# Mutational analysis of a minibinder against a DUF6076 domain-containing protein

The target is a bacterial DUF6076 domain-containing protein.

Target sequence: GHAPKKCRICGKWFLTTNARHTKYCGGYAPGDKLHRTCRQIGNLKGREQRELADDHPLKQIYEKRLNTINRYVKRGALDSDLAEVMKKLAKDKMLRAVSNVAYAKGAYEKEMEQATLMEEAKMKSR

Starting binder sequence: GGRSVREIVREAYERNKPLADQGNHDAAMDGLEEQVDRETTDNSPELSRLIDEAYEELKARAARQ

The two are predicted to dock like this:
């Protein structure tokens, strides 16, 4: 059967038979100069994320944070459930920084600091 | 030139080992991570190995207290 999902590009609700895997509607993205669908944009963003160079500054900060989170979990200093929230937040922040120069040059590095990210993850876990 | 990742980790270890000498290796490890985080953007396997080695030394020092 069909299930409702919220499109990650435009925010509109749509029905899908594959709710577990479908993140984007098939409609046209509002304001897109190339008249692309939300699905096209979402798939392109996924490809661009996978194709970021290893030495890309924003990616280096993200990967460093993941490694630190993993070390904290390994030594028992961080709950694994909280660590997963931290990793999701870190990924979302990197993706935001890739598309938002003001954020990338402003708050991104501070928000990705271990203590800051951990505190944000705790607040979101409530 | 500038400091290598080996020098950065060694200096962070030295700065934080007094906490391990007081029996608190977790605090020493936190301090080491915070200092390394501030002083380099490196994310190489070499850095990870050096941090793991420093962790083991901090644990050993704390266990001797």

All structures and binding effects described here are predicted by a model, and none is an experimental measurement.

## The loop after helix 2 and the start of helix 3

Step 1 introduces T41K into the starting binder, and predicted affinity increases. T41, in the loop between helices 2 and 3, only grazes target K64. The longer, positively charged lysine reaches target E109 and forms a salt bridge, while binder D37 stops packing against target K64. The charge pair may explain the gain, although it appears only intermittently in later models. The variant becomes the template, the best design so far, on which further mutations are made.

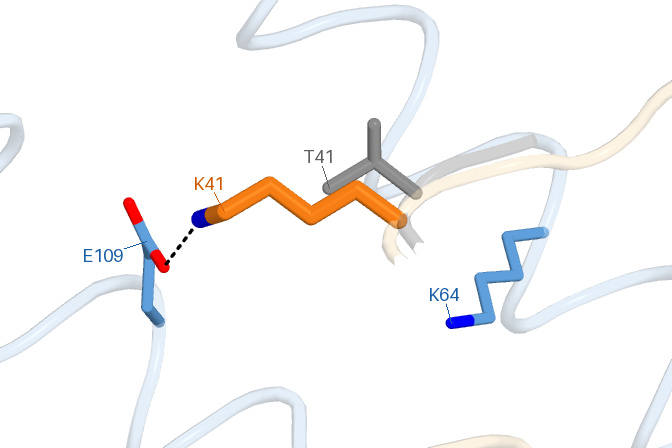
T41K near target K64 and E109, with the old side chain in gray, the new one in orange and target residues in blue. Only one of the repeated predictions is pictured each time, with dashes for its possible hydrogen bonds; the discussion ignores those that don't recur across predictions.

In step 2, S48D in helix 3 increases predicted affinity. Serine makes only marginal contact with target N67 and R71, whereas aspartate hydrogen-bonds to the former and forms a salt bridge with the latter. A carboxylate suits this pairing of amide and guanidinium groups, which apparently outweighs the loss of a hydrogen bond from binder Y55 to target R75. S48D joins T41K in the template.

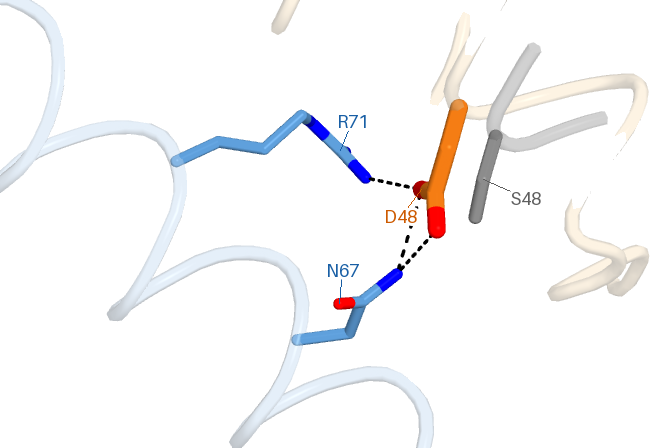
S48D with target N67 and R71.

Step 3 combines E39N/K41S/D48S, and predicted affinity decreases sharply. Position 39, in helix 2, has no stable target contact with either side chain, and S41 brushes target K64 much as K41 does in this template. Restoring S48 removes the bonds to target N67 and R71, although binder D26 and Y55 regain polar contacts with target R75. Given step 2, this reversal probably contributes, but its share cannot be separated from those of the other mutations. The template is kept.

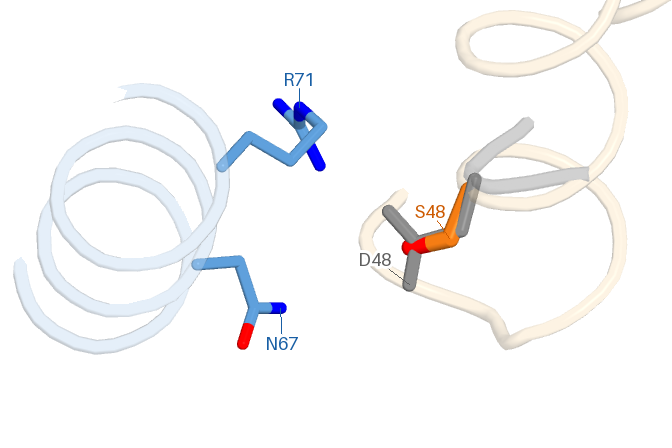
D48S with target N67 and R71.

## The interface margins and positions away from the target

With D26E in step 4, predicted affinity decreases. Both acids at this helix 2 position make only light contact with target R75, and binder Y55 recovers its hydrogen bond to that arginine. The mutation preserves charge and adds a methylene group, but the contacts do not explain the decline. D26 is retained.

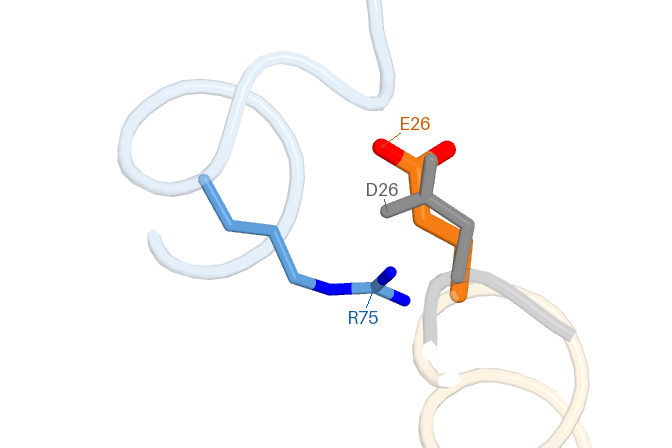
D26E beside target R75.

Step 5, N16Y in helix 1, leaves predicted affinity essentially unchanged. Neither the amide nor the larger aromatic ring engages the target steadily, which fits a neutral result. The mutation is not adopted at this step.

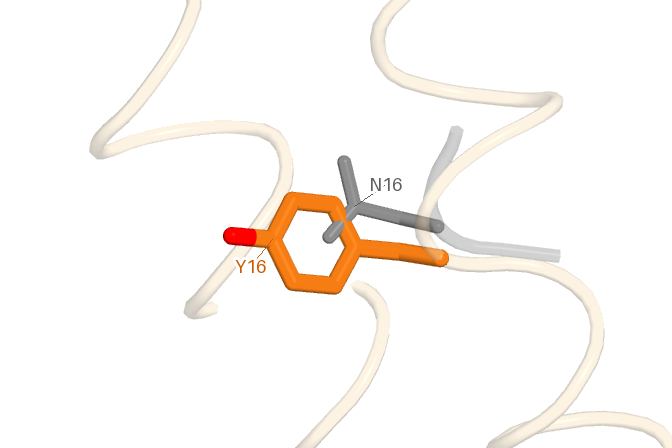
N16Y, with no target residue near enough to draw.

The loop mutation D42E in step 6 produces a large decrease in predicted affinity. Either side chain only skims target K64. Elsewhere, binder D48 gains packing against target N67, and binder Y55 rests on target R71 and hydrogen-bonds to target R75, so the contacts offer no reason for the loss. Aspartate often stabilizes turns by bonding to nearby backbone, a role that the longer glutamate might fill poorly here. The template keeps D42.

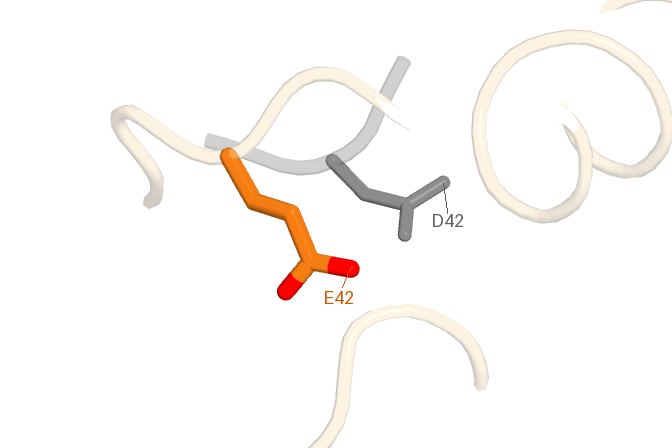
D42E, with no target residue within drawing range.

Step 7 applies G2P/N16Y/H25L, and predicted affinity increases. These positions lie in the N-terminal loop, helix 1 and helix 2, respectively, and none holds a target contact before or after mutation. The interface nevertheless shifts. Binder D30 exchanges its salt bridge with target R75 for a hydrogen bond to target Y72, and binder E33 picks up that arginine. Binder N43 gains packing against target N67, while binder D48 loses its hydrogen bond there.

An indirect effect on the binder's fold is plausible, since proline restricts the backbone and leucine favors helices. N16Y alone is neutral in step 5, but no single mutation can be credited. All three enter the template.

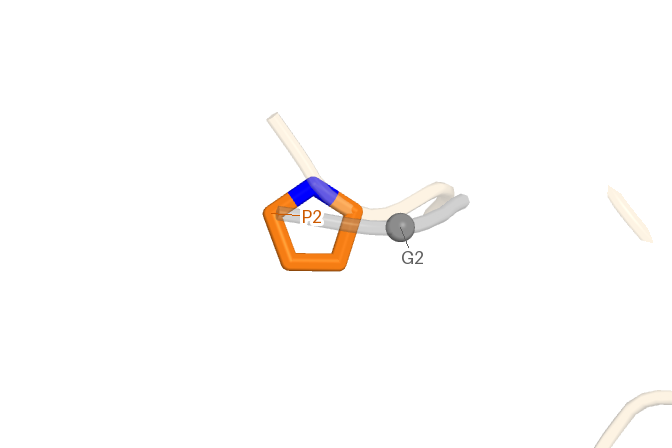
G2P, with no target residue close enough to appear.

## Helix 2 and the adjoining loop

In step 8, K41W gives about the same predicted affinity as the template. Where lysine merely grazes target K64, tryptophan lies against target I61, K64, E109, M112 and E113 and hydrogen-bonds to target E109. Binder D37, however, gives up its salt bridge and backbone hydrogen bond with target K64 and engages target Q114 instead. Binder D30 also switches from target Y72 back to target R75. The surface buried by the indole may be offset by these rearrangements, and K41 stays.

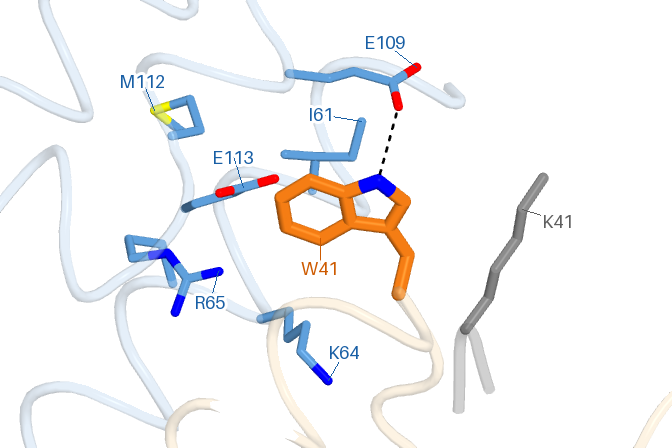
K41W among target I61, K64, R65, E109, M112 and E113.

Step 9 reverses a charge in helix 2 with D30K, and predicted affinity decreases. The hydrogen bond to target Y72 disappears, and lysine finds no lasting partner. At target N67, binder D48 regains a hydrogen bond while binder N43 loses its packing. A positive side chain is probably ill suited to a position so near target R75, and the mutation is discarded.

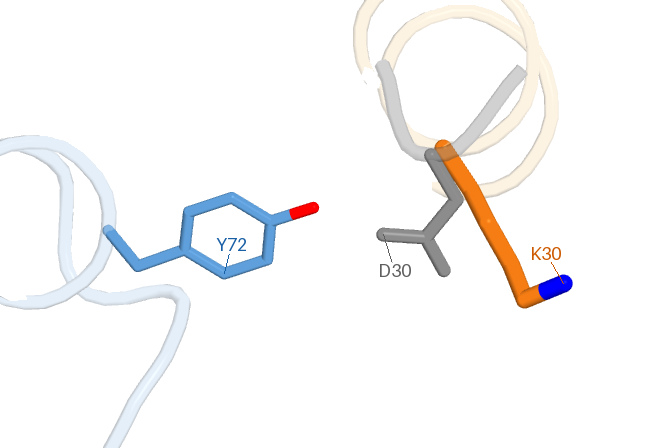
D30K beside target Y72.

Predicted affinity holds roughly steady with K41R in step 10. Arginine keeps the positive charge and extends toward target I61 and E109 as well as target K64, but touches each only lightly. The lack of any firm new interaction fits the outcome, and the template is unchanged.

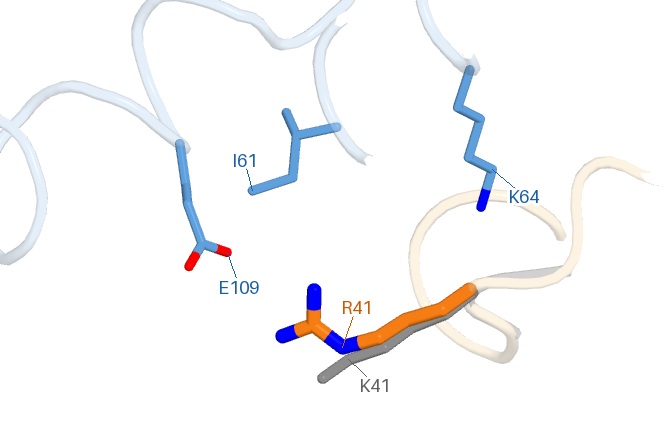
K41R with target I61, K64 and E109.

Step 11 brings together E33M/T40Y/K41W, and predicted affinity decreases greatly. In the template, E33 forms salt bridges with target R71 and R75 and lies against target Y72, while T40 makes a backbone hydrogen bond to target K64. The variant cannot be placed reliably on the target, so its contacts are unknown. K41W alone is tolerated, which points toward the lost charge at position 33, the added bulk at position 40 or the combination. None is carried forward.

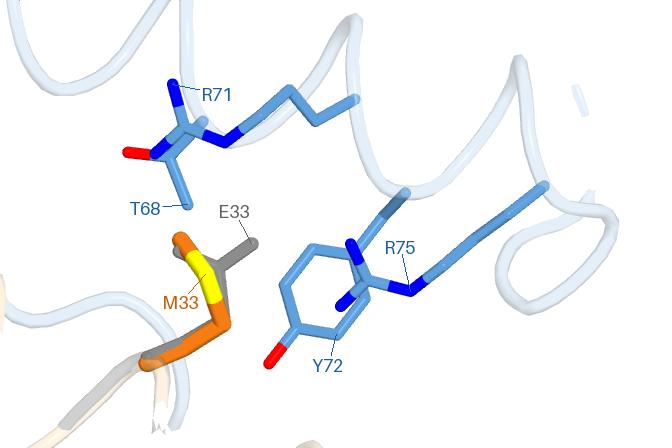
E33M, with the variant overlaid on the template's pose, near target T68, R71, Y72 and R75.

E33Y, made alone in step 12, also causes a large decrease in predicted affinity. Again the model yields no dependable binding arrangement. Tyrosine is bulky and neutral and cannot reproduce the salt bridges from glutamate to target R71 and R75. Because this mutation is isolated, it supports the inference that an acid between these arginines is central to the interface. E33 is kept.

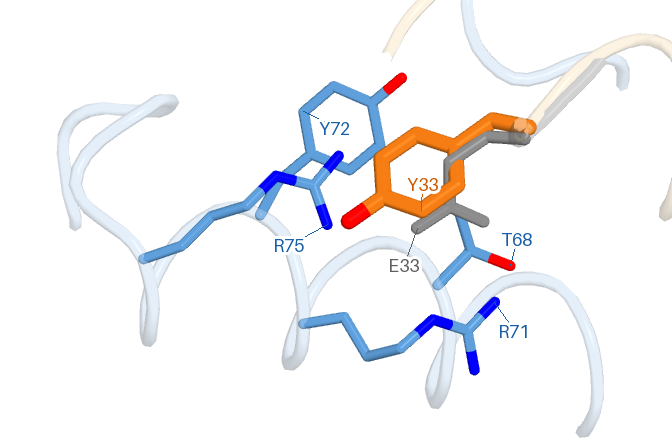
E33Y, superimposed on the template's pose, with target T68, R71, Y72 and R75.

Step 13 places proline in helix 2 through D30P, and predicted affinity decreases steeply. Proline loses the hydrogen bond to target Y72 and only brushes target R75. Binder E33 also releases target R75, and binder N43 no longer packs against target N67. Polar contacts return between binder K41, D48 and Y55 and target E109, N67 and R75, respectively, without compensating. Like lysine, proline removes the acid, but it also lacks the backbone NH that a helix needs, which may explain the greater penalty. D30 remains.

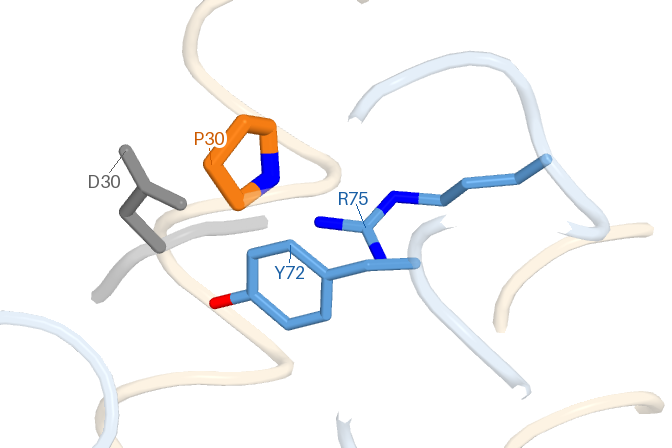
D30P with target Y72 and R75.

## The N terminus, the loop and helix 3

For G1Q/K41S/R49A in step 14, predicted affinity decreases. Neither the N-terminal residue nor position 49 in helix 3 contacts the target consistently in either form, and S41, like K41, just reaches target K64. The contact changes of step 7 are undone: binder D30 moves from target Y72 to target R75, binder E33 loses that arginine, and target N67 trades packing with binder N43 for a hydrogen bond with binder D48. This shift may underlie the decline, but it cannot be assigned to one mutation. The template stands.

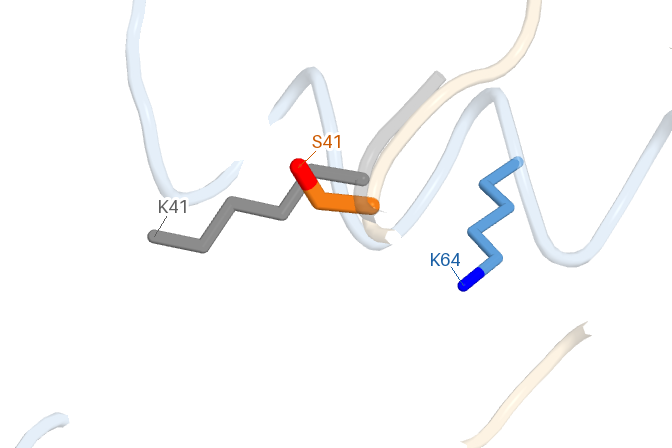
K41S beside target K64.

## The helix 2 face opposite target K64 to R75

Step 15 alters helix 2 with M29E/D30W/D37A, and a large decrease in predicted affinity follows. In the template, M29 rests against target R75 and D30 bonds to target Y72. Binder D37 forms salt bridges with target K64 and R65 and a backbone hydrogen bond to that lysine. The variant's position on the target is too uncertain for its contacts to be read. Lost charge pairing at position 37, crowding at 30 and poorer packing at 29 are all possible causes, and the set is dropped.

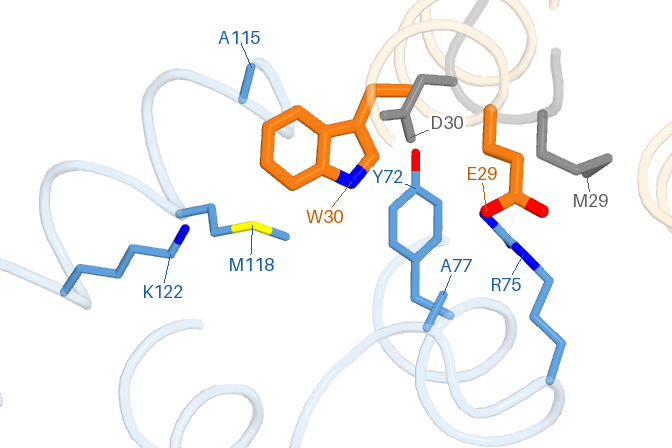
D30W and M29E with target Y72, R75, A77, A115, M118 and K122.

In step 16, M29R strongly decreases predicted affinity. Arginine still lies against target R75, as methionine does, but now sets one positive charge beside another. Binder E33 loses its salt bridge to target R75, and binder D30 leaves target Y72 for that arginine. Binder K41 pairs with target E109 and binder Y55 hydrogen-bonds to target R75, but repulsion and the disturbed acidic network probably outweigh these gains. M29 is retained.

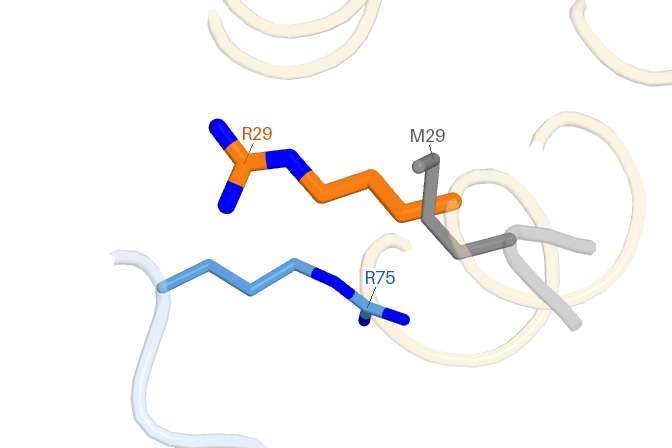
M29R against target R75.

## The complete interface

The best design overall is the template from step 7, which carries G2P/N16Y/H25L/T41K/S48D. Its predicted affinity is far higher than that of the starting binder, and its interface is modelled with confidence.

Final binder sequence: GPRSVREIVREAYERYKPLADQGNLDAAMDGLEEQVDRETKDNSPELDRLIDEAYEELKARAARQ

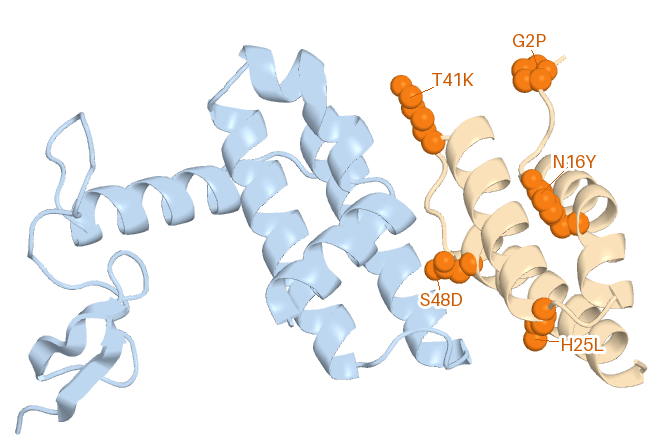
The final complex, with the target in pale blue, the binder in pale orange and side chains that differ from the start as orange spheres.

The predictions favor an acidic binder face set against the target's basic helical stretch from K64 to R75. On the binder, E33 bridges target R71 and R75, D37 pairs with target K64 and R65, D48 with target R71, and D52 with target K74, while D30 hydrogen-bonds to target Y72. Single mutations support the acids at positions 30, 33 and 48. The case for D37 and D52 rests mainly on their modelled contacts.

Uncharged binder residues complete the site. M29 and Y55 lie against target R75, and I51 against target R71. In the loop, T40 makes a backbone hydrogen bond to target K64, and the polar N43 bonds to target N67 and the backbone of target E63. Position 41 accepts lysine, arginine or tryptophan about equally, and lysine is preferred to threonine.

The predictions disfavor positive charge at binder positions 29 and 30, proline at 30, an aromatic ring in place of E33, and lengthening D26 or D42 to glutamate. Additional contacts do not by themselves raise predicted affinity, whereas mutations away from the target can, so the favored designs preserve the acidic network while leaving room for changes in the supporting fold.